Side-chain replacements in a nanobody designed against the YcgL domain-containing protein EBS_2123

The target, EBS_2123 from Pseudomonadota, is represented by this sequence: MADTLDCWIYKSPRKDEMYLYVPAEDDFEAVPAALLERFGQPVFVMQLALSPERPLAREDVKQVMSNLREQGFHLQMPPKLEPYLYHGNED

The starting design is a nanobody (VHH) of 116 residues: EVQLVESGGGLVQPGRSLTLSCAASGFNVGNGRVGWYRQAPGKQRELVAAIEGSRTDYADSVKGRFTISRDNAKNSIYLQMNSLRPEDTALYYCAAKFRLLPAPYWGQGTQVTVSS

Backbone model:
Amino acid sequence: MADTLDCWIYKSPRKDEMYLYVPAEDDFEAVPAALLERFGQPVFVMQLALSPERPLAREDVKQVMSNLREQGFHLQMPPKLEPYLYHGNED
Amino acid sequence: EVQLVESGGGLVQPGRSLTLSCAASGFNVGNGRVGWYRQAPGKQRELVAAIEGSRTDYADSVKGRFTISRDNAKNSIYLQMNSLRPEDTALYYCAAKFRLLPAPYWGQGTQVTVSS
Repeated sequence: MADTLDCWIYKSPRKDEMYLYVPAEDDFEAVPAALLERFGQPVFVMQLALSPERPLAREDVKQVMSNLREQGFHLQMPPKLEPYLYHGNED
Repeated sequence: EVQLVESGGGLVQPGRSLTLSCAASGFNVGNGRVGWYRQAPGKQRELVAAIEGSRTDYADSVKGRFTISRDNAKNSIYLQMNSLRPEDTALYYCAAKFRLLPAPYWGQGTQVTVSS
């Protein structure tokens, strides 16, 4: 019996390729208010049944499932090269 | 879960028209790349037409004869097929492609047969 988890995925109107996964349609109860403010009004993209055997294009599906179960949401950031100002060199 | 259900196929004479419909669920058709592919017996599946945002793409063999459209209120896409030819005979599939996923979703297909 495969391990599966239903989710609903929304995109940000403010930042391209920023996505928010939640465990039920329009269920943003577990999402911090500050995050929702930055994300903007969520725009529905799709409903998806996640499983470890069903890879996502950029995210680790096992991590997404873990975040949904443990935190009640998963935030996917846009792909980009990051300027890391702190990789352990400290302030 | 994303599902796509095609309808509108059938047997038609050359030169006639058909409209294919694809009802989508589990996503909004305005928020993805959706389109029509076809596969004739013994051939590879090929793109017929696709729509993403305001952009449309058509195979050269159907330009000027086929038109893809989208109805967001019915969450559906359509393929208007005019001036049908025997070589348009194929199983026609609706497909949806998302940047989140490595592979598209496919419907089960609707048969179009163009014959005298």

The site centers on a target strand running through Phe44, Val45, Met46, Gln47 and Leu48, together with Ile9, Tyr19 and the loops bearing Glu17 and Arg54 to Ala57. The binder's CDR1 loop hydrogen-bonds to the strand's backbone, while CDR3 lays mostly hydrophobic side chains around target Met46. Numbering is sequential along each chain and follows no antibody scheme.

All structures and effects on binding are computed, and none has been tested experimentally. Each trial is made from, and compared with, the best design so far, called the baseline.

Trial 1 is T56K+K97E+L100I. Binder Thr56 in CDR2 and Lys97 in CDR3 have no persistent target contact, whereas Leu100 rests against target Ile9, Tyr19 and Met46 and shares a backbone hydrogen bond with Ala57. The combination is predicted to be affinity-neutral, and the baseline stays. Ile100 reproduces the leucine's contacts and the other two positions remain unengaged, which probably explains why even a charge reversal matters little.

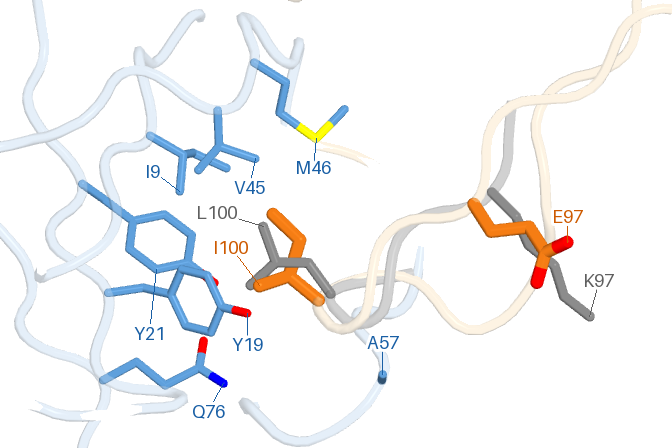
L100I and K97E are shown with target residues including Ile9, Tyr19 and Met46, with old side chains in gray, new ones in orange and the target's residues in blue. Dashes in these pictures mark polar contacts in a single prediction; a bond that most other predictions lack is treated as absent in the text.

Trial 2 is G26A, at a CDR1 glycine whose backbone hydrogen-bonds to that of target Gln47. When it is introduced into the baseline, modeled binding holds steady, and it is not kept. Alanine makes the same bond, so the added methyl group appears to be tolerated without contributing much.

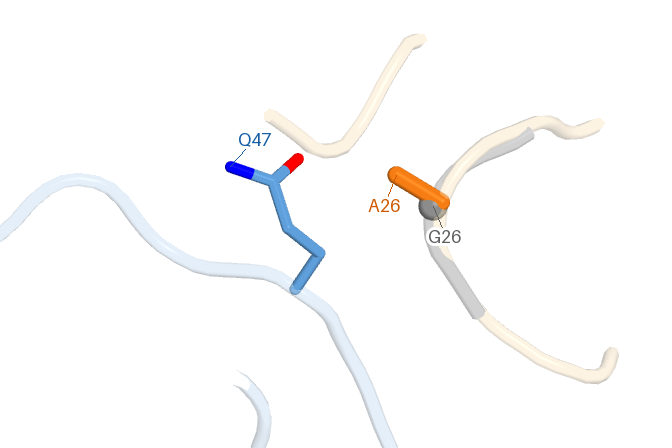
G26A is shown beside target Gln47.

Trial 3 is G26S+F98V+L100W. Binder Gly26 bonds to target Gln47, Phe98 in CDR3 covers target Val45 and Met46, and Leu100 occupies the target's Ile9, Tyr19 and Met46 patch. The set is predicted to impair binding severely and is discarded. Ser26 keeps the backbone bond and Trp100 additionally reaches target Val45, but Val98 retains only target Met46. Binder Asn28 gains contacts with the strand, while Phe27 loses target Met46 and Pro102 loses target Pro55 and Leu56. Redistributing bulk within CDR3 may unseat the loop, although no single replacement can be blamed.

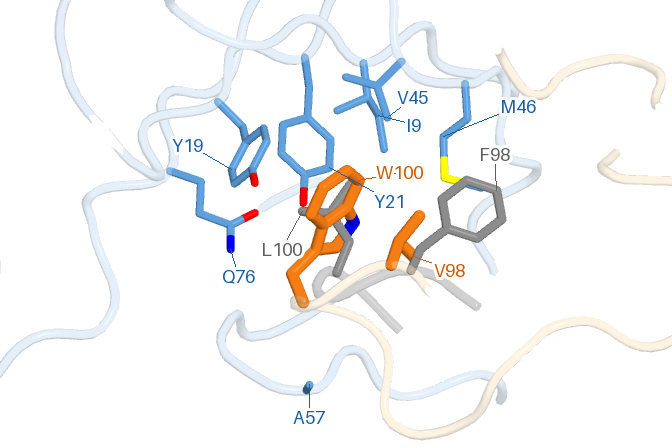
L100W and F98V are shown with target residues including Ile9, Tyr19, Val45 and Met46.

Trial 4 is G26A+L100I+Y105K. Besides the positions facing target Gln47 and the hydrophobic patch, it alters Tyr105 in CDR3, which lies against target Met46 and Arg54 and hydrogen-bonds to the latter. This variant is predicted to bind more tightly and becomes the baseline. Ala26 and Ile100 preserve their predecessors' contacts, while Lys105 gives up the tyrosine's and brings a positive charge near target Arg54. The contacts do not explain the gain. G26A and L100I have each appeared in a neutral variant, but Y105K is not tested alone, so the credit belongs to the combination.

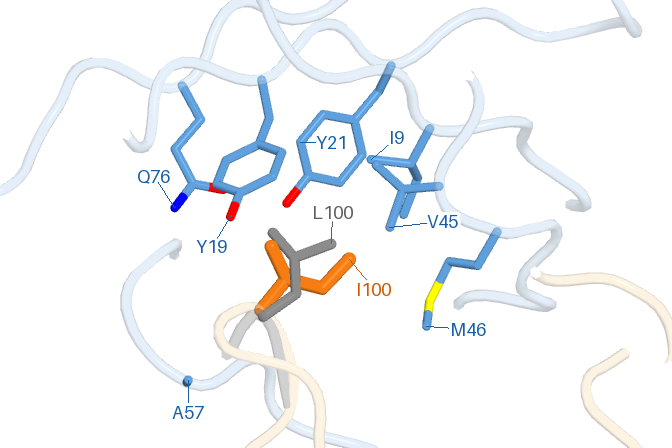
L100I is shown among target residues including Ile9, Tyr19, Met46 and Ala57.

Trial 5 is G32V, at a CDR1 position with no lasting target contact. Put simply, the binder is expected to stick just as before, and the glycine stays. The valine only grazes target Val45, probably burying too little surface to matter.

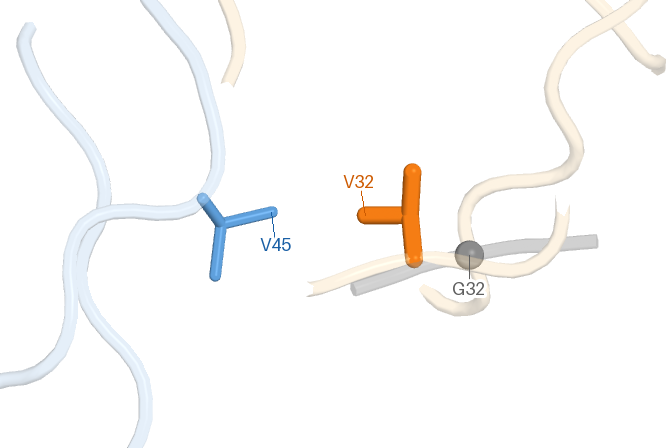
G32V is shown near target Val45.

Trial 6 is F27L, which replaces a CDR1 ring resting on target Met46. Against the baseline, it likely wins on predicted binding, and it is carried forward. Leu27 only brushes target Phe44, Val45 and Met46, but binder Asn28 now settles against target Phe44 and Val45, and binder Asn31 against target Lys11. Binder Val2 leaves target Met46, and Lys105 is no longer close to target Arg54. The smaller side chain may let its neighbors lie closer along the strand, a benefit that its own contacts would not reveal.

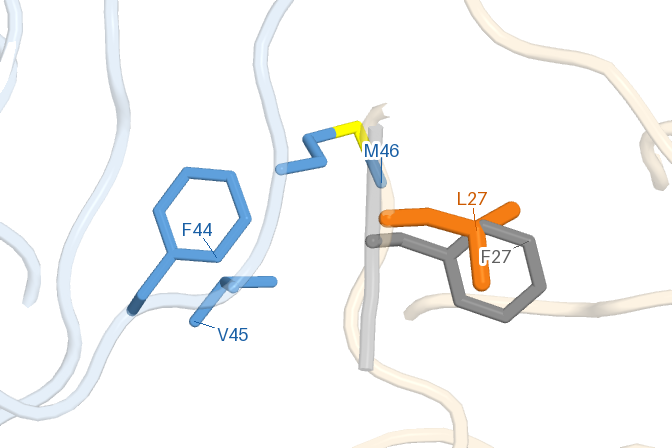
F27L is shown with target Phe44, Val45 and Met46.

Trial 7 is A26M+N31F+I100Y. Binder Ala26 bonds to target Gln47, Asn31 touches target Lys11 and hydrogen-bonds to the Phe44 backbone, and Ile100 fills the hydrophobic patch. The combination is predicted to be strongly affinity-reducing and is dropped. The variant cannot be placed reliably on the target, so its contacts are unknown. Crowding is a plausible cause, since all three side chains grow.

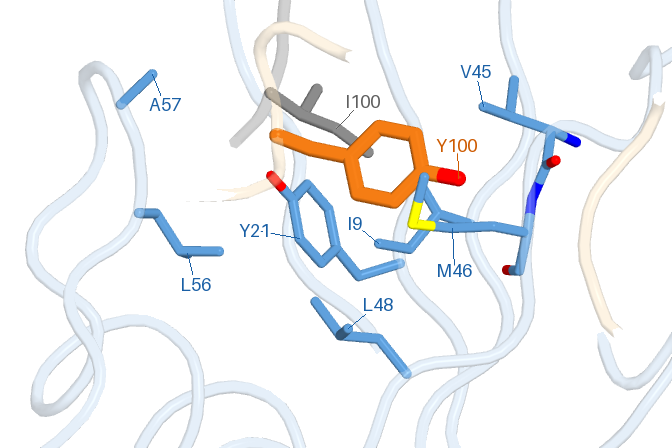
I100Y is shown with the variant laid onto the baseline's pose, near target residues including Ile9, Tyr21, Val45 and Met46.

Trial 8 is N28L. In the baseline, CDR1 Asn28 lies against target Phe44 and Val45, hydrogen-bonds to the backbone of the first and pairs its own backbone with that of the second. With this replacement, computed binding declines sharply, so the asparagine stays. Leu28 holds no stable contact, binder Ala26 loses its bond to target Gln47, and Asn31 loses target Lys11 and Phe44. New contacts, including a backbone bond from binder Leu27 to target Val45, suggest that the loop has shifted. A leucine side chain cannot hydrogen-bond, and the asparagine's amide probably helps hold CDR1 in register.

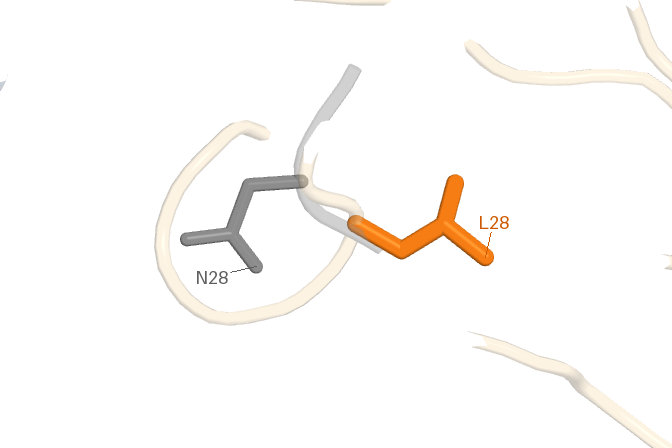
N28L is shown with the old binder laid onto the new pose.

Trial 9 is L101F, at a CDR3 leucine touching target Met46 and Leu48. It is predicted to impair binding greatly and is not kept. Phe101 retains both partners and adds target Leu56, but binder Pro102 loses target Pro55. The rigid ring may displace the neighboring proline, so an extra hydrophobic contact need not mean a better fit.

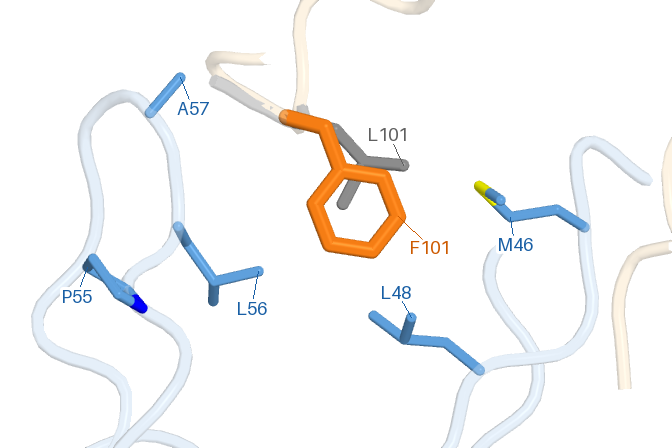
L101F is shown with target Met46, Leu48, Pro55, Leu56 and Ala57.

Trial 10 is N31A, removing the CDR1 amide that touches target Lys11 and bonds to the backbone of target Phe44. The variant is modeled to bind more tightly and becomes the baseline. Ala31 sits against target Val45, while binder Leu101 loses target Leu48. An amide must shed water to bond at an interface, and here a small nonpolar contact may be the better exchange.

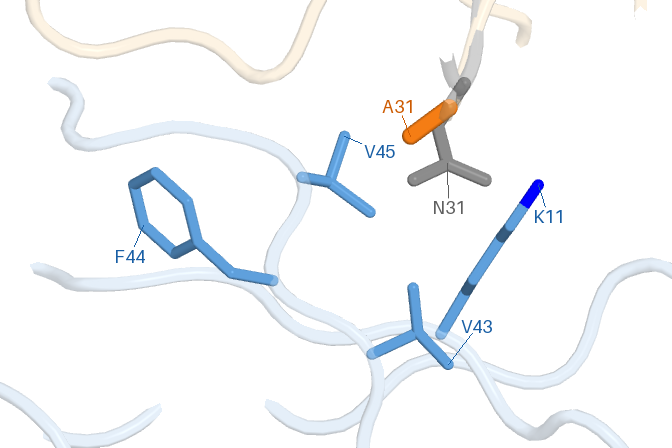
N31A is shown with target Lys11, Val43, Phe44 and Val45.

Trial 11 is A26G+L27F+R99P. Binder Ala26 bonds to target Gln47, Leu27 skims the strand, and Arg99 in CDR3 forms salt bridges with target Asp16 and Glu17. In short, the binder is expected to stick less tightly, and the baseline stands. Gly26 keeps the bond and Phe27 returns to target Met46, while Pro99 lacks the salt bridges and only brushes target Tyr19 and Ala57. Undoing the favorable F27L could account for the decline, so the proline's share is uncertain.

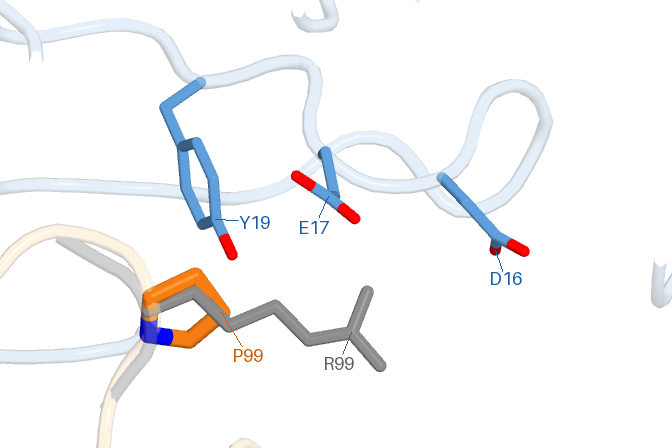
R99P is shown with target Asp16, Glu17 and Tyr19.

Trial 12 is L27F+A31N+R99P. Binder Leu27 lightly touches the strand, Ala31 meets target Val45, and Arg99 pairs with target Asp16 and Glu17. Against the baseline, the set likely loses by a wide margin in predicted binding, and it is set aside. Phe27 and Pro99 behave as in trial 11, and Asn31 hydrogen-bonds to target Lys11 and Phe44. Binder Glu1 gains polar contacts, but Asn28 loses its packing against the strand and Phe98 loses target Val45. Reversing two favorable replacements probably contributes, and the added polar contacts do not appear to compensate.

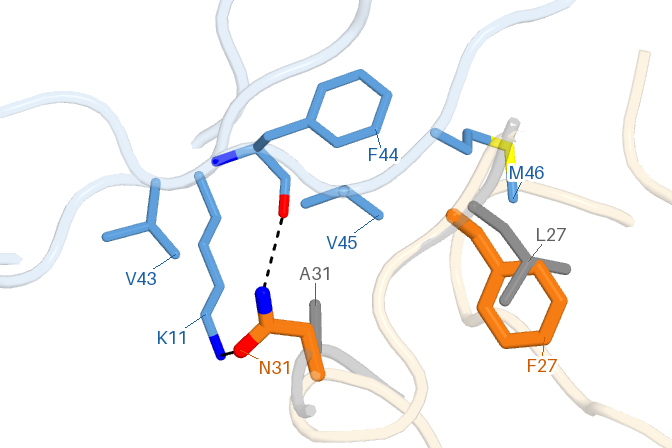
A31N and L27F are shown with target Lys11 and Val43 to Met46.

Trial 13 is I100R, at the CDR3 isoleucine seated against target Ile9, Tyr19 and Met46. It is computed to be strongly affinity-reducing and is discarded. No dependable bound arrangement emerges. The likely difficulty is the cost of burying a long, charged side chain against a largely nonpolar surface.

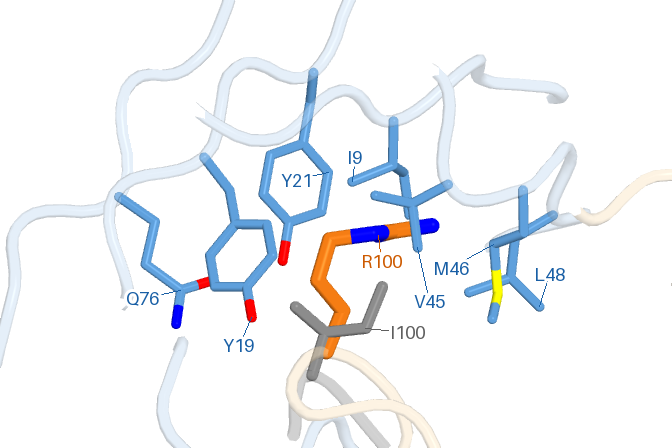
I100R is shown with the variant laid onto the baseline's pose, near target residues including Ile9, Tyr19, Tyr21 and Met46.

Trial 14 is I100F, replacing the same isoleucine on the same patch. When it enters the baseline, predicted binding holds steady, and isoleucine is retained. Phe100 keeps the existing contacts and adds target Val45. Binder Val2 and Leu27 close on target Met46 and Ala31 on target Lys11, while Arg99 loses its salt bridge to target Asp16. The patch seems to accept a nonpolar ring without rewarding its size.

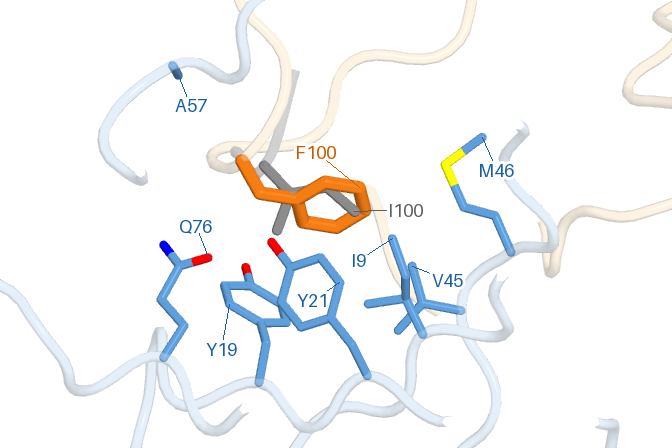
I100F is shown among target residues including Ile9, Tyr19, Val45 and Met46.

Trial 15 is R99S, removing the arginine that pairs with target Asp16 and Glu17. It does not appreciably move modeled binding, and the baseline is unchanged. Ser99 hydrogen-bonds to target Glu17 and Tyr19. These bonds may substitute for the salt bridges, which often contribute little when exposed to water.

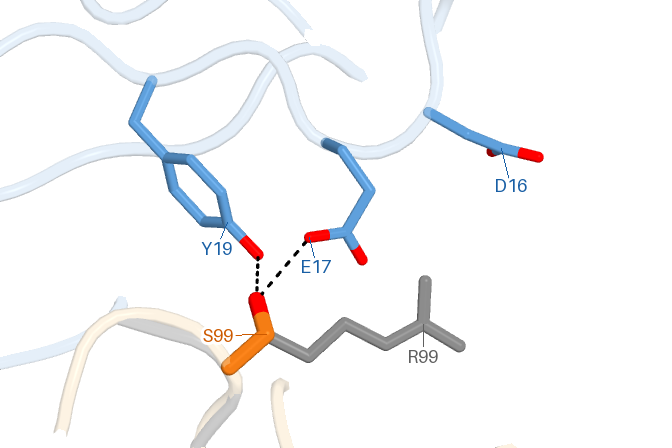
R99S is shown with target Asp16, Glu17 and Tyr19.

Trial 16 is L27Y+A31S+I100A. Binder Leu27 skims the strand, Ala31 touches target Val45, and Ile100 covers target Ile9, Tyr19 and Met46. The variant is predicted to bind far more loosely and is dropped. Its position on the target is too uncertain to assign contacts. Alanine may leave the patch underfilled, but the more polar CDR1 residues could also be responsible.

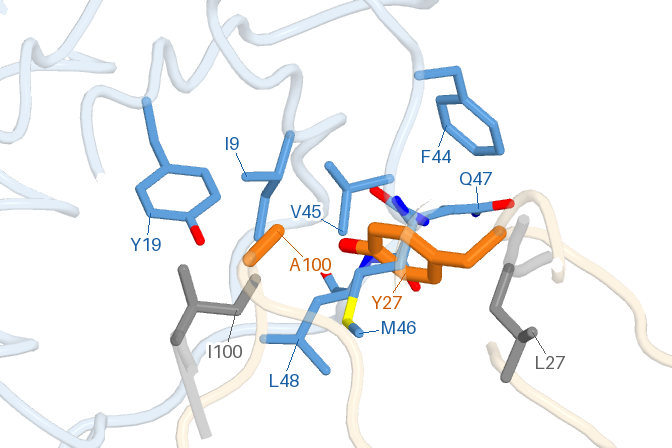
I100A and L27Y are shown with the variant laid onto the baseline's pose, near target Ile9, Tyr19 and Phe44 to Leu48.

Trial 17 is A31M, at the CDR1 alanine touching target Val45. Put simply, the binder is expected to stick as it did, and alanine stays. Met31 reaches target Lys11 and Val43 as well as Val45. Binder Leu101 regains target Leu48, while Arg99 loses target Asp16. The added packing may be offset by the cost of ordering a flexible side chain.

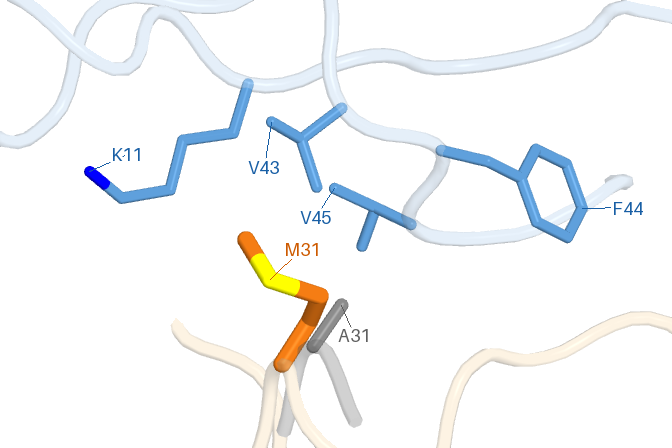
A31M is shown with target Lys11, Val43, Phe44 and Val45.

Trial 18 is V34T, at a CDR1 valine with no sustained target contact. Against the baseline, it likely ties on computed binding, and it is not adopted. Thr34 is similarly shaped and equally unengaged, which probably explains the tie, although binder Arg99 again loses its salt bridge to target Asp16.

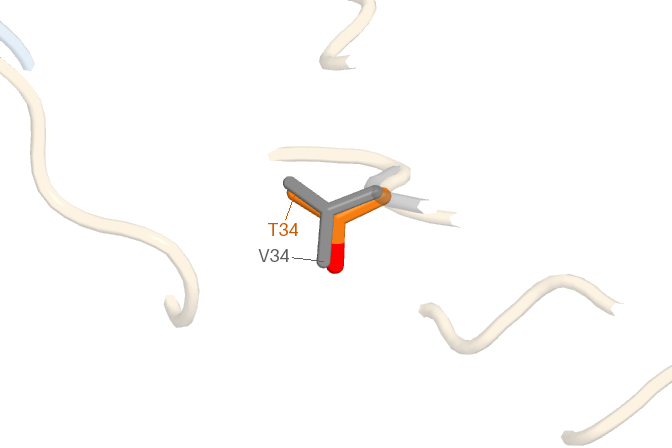
V34T is shown with no target residue close enough to be drawn.

Trial 19 is F98S+I100V+P102L, all in CDR3. Binder Phe98 covers target Val45 and Met46, Ile100 fills the patch, and Pro102 lies along target Pro55, Leu56 and Ala57. The combination is predicted to be affinity-reducing and is not kept. Ser98 only grazes target Met46 and Asn89, Val100 loses target Met46, and Leu102 loses target Leu56. Thinner hydrophobic packing across the loop probably outweighs new contacts from binder Glu1 and Val2, though the three effects cannot be separated.

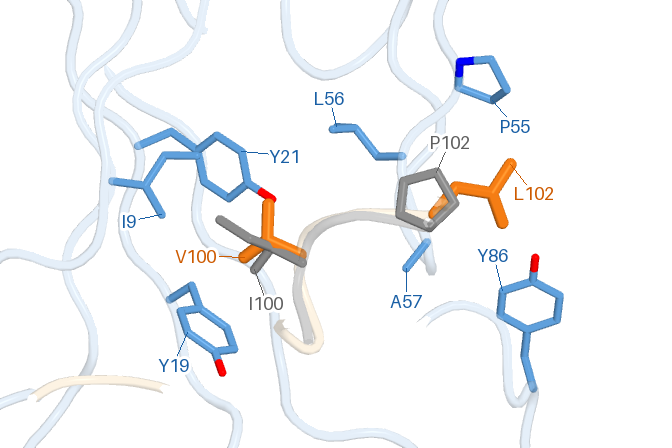
I100V and P102L are shown with target residues including Ile9, Tyr19 and Pro55 to Ala57.

The best design overall is the variant from trial 10, which carries G26A+F27L+N31A+L100I+Y105K. It is predicted to bind far better than the starting design, with a confidently modeled interface. Its sequence is: EVQLVESGGGLVQPGRSLTLSCAASALNVGAGRVGWYRQAPGKQRELVAAIEGSRTDYADSVKGRFTISRDNAKNSIYLQMNSLRPEDTALYYCAAKFRILPAPKWGQGTQVTVSS

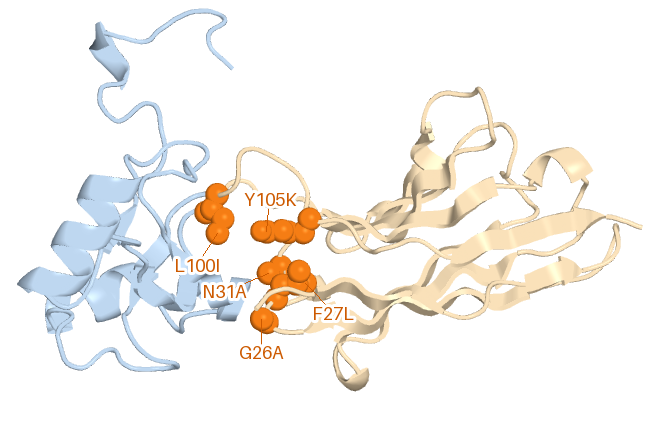
The whole final complex is shown with the target in pale blue, the binder in pale orange and the side chains that differ from the start as orange spheres.

The predictions favor a binder that follows the target strand with CDR1 and covers the adjoining hydrophobic surface with CDR3. In CDR1, they favor Asn28 for its hydrogen bonds to target Phe44 and Val45, leucine over phenylalanine at 27, and alanine or methionine over asparagine at 31. Glycine or alanine at 26 supplies the backbone bond to target Gln47.

In CDR3, the favored arrangement has Phe98 on target Val45 and Met46, Leu101 on target Met46, and Pro102 along target Pro55 to Ala57, although positions 98 and 102 are varied only in combinations. Binder position 100 suits a substantial nonpolar side chain, with leucine, isoleucine and phenylalanine all accommodated. Position 99 accepts arginine or serine as a polar partner for target Glu17, and Lys105 is supported only as part of a combination.

The clearest things to avoid in the binder, on these predictions, are arginine at 100, phenylalanine at 101 and leucine at 28, each very costly alone. Proline at 99 and tryptophan, tyrosine, alanine or valine at 100 occur only in unfavorable combinations, so the evidence against them is less direct.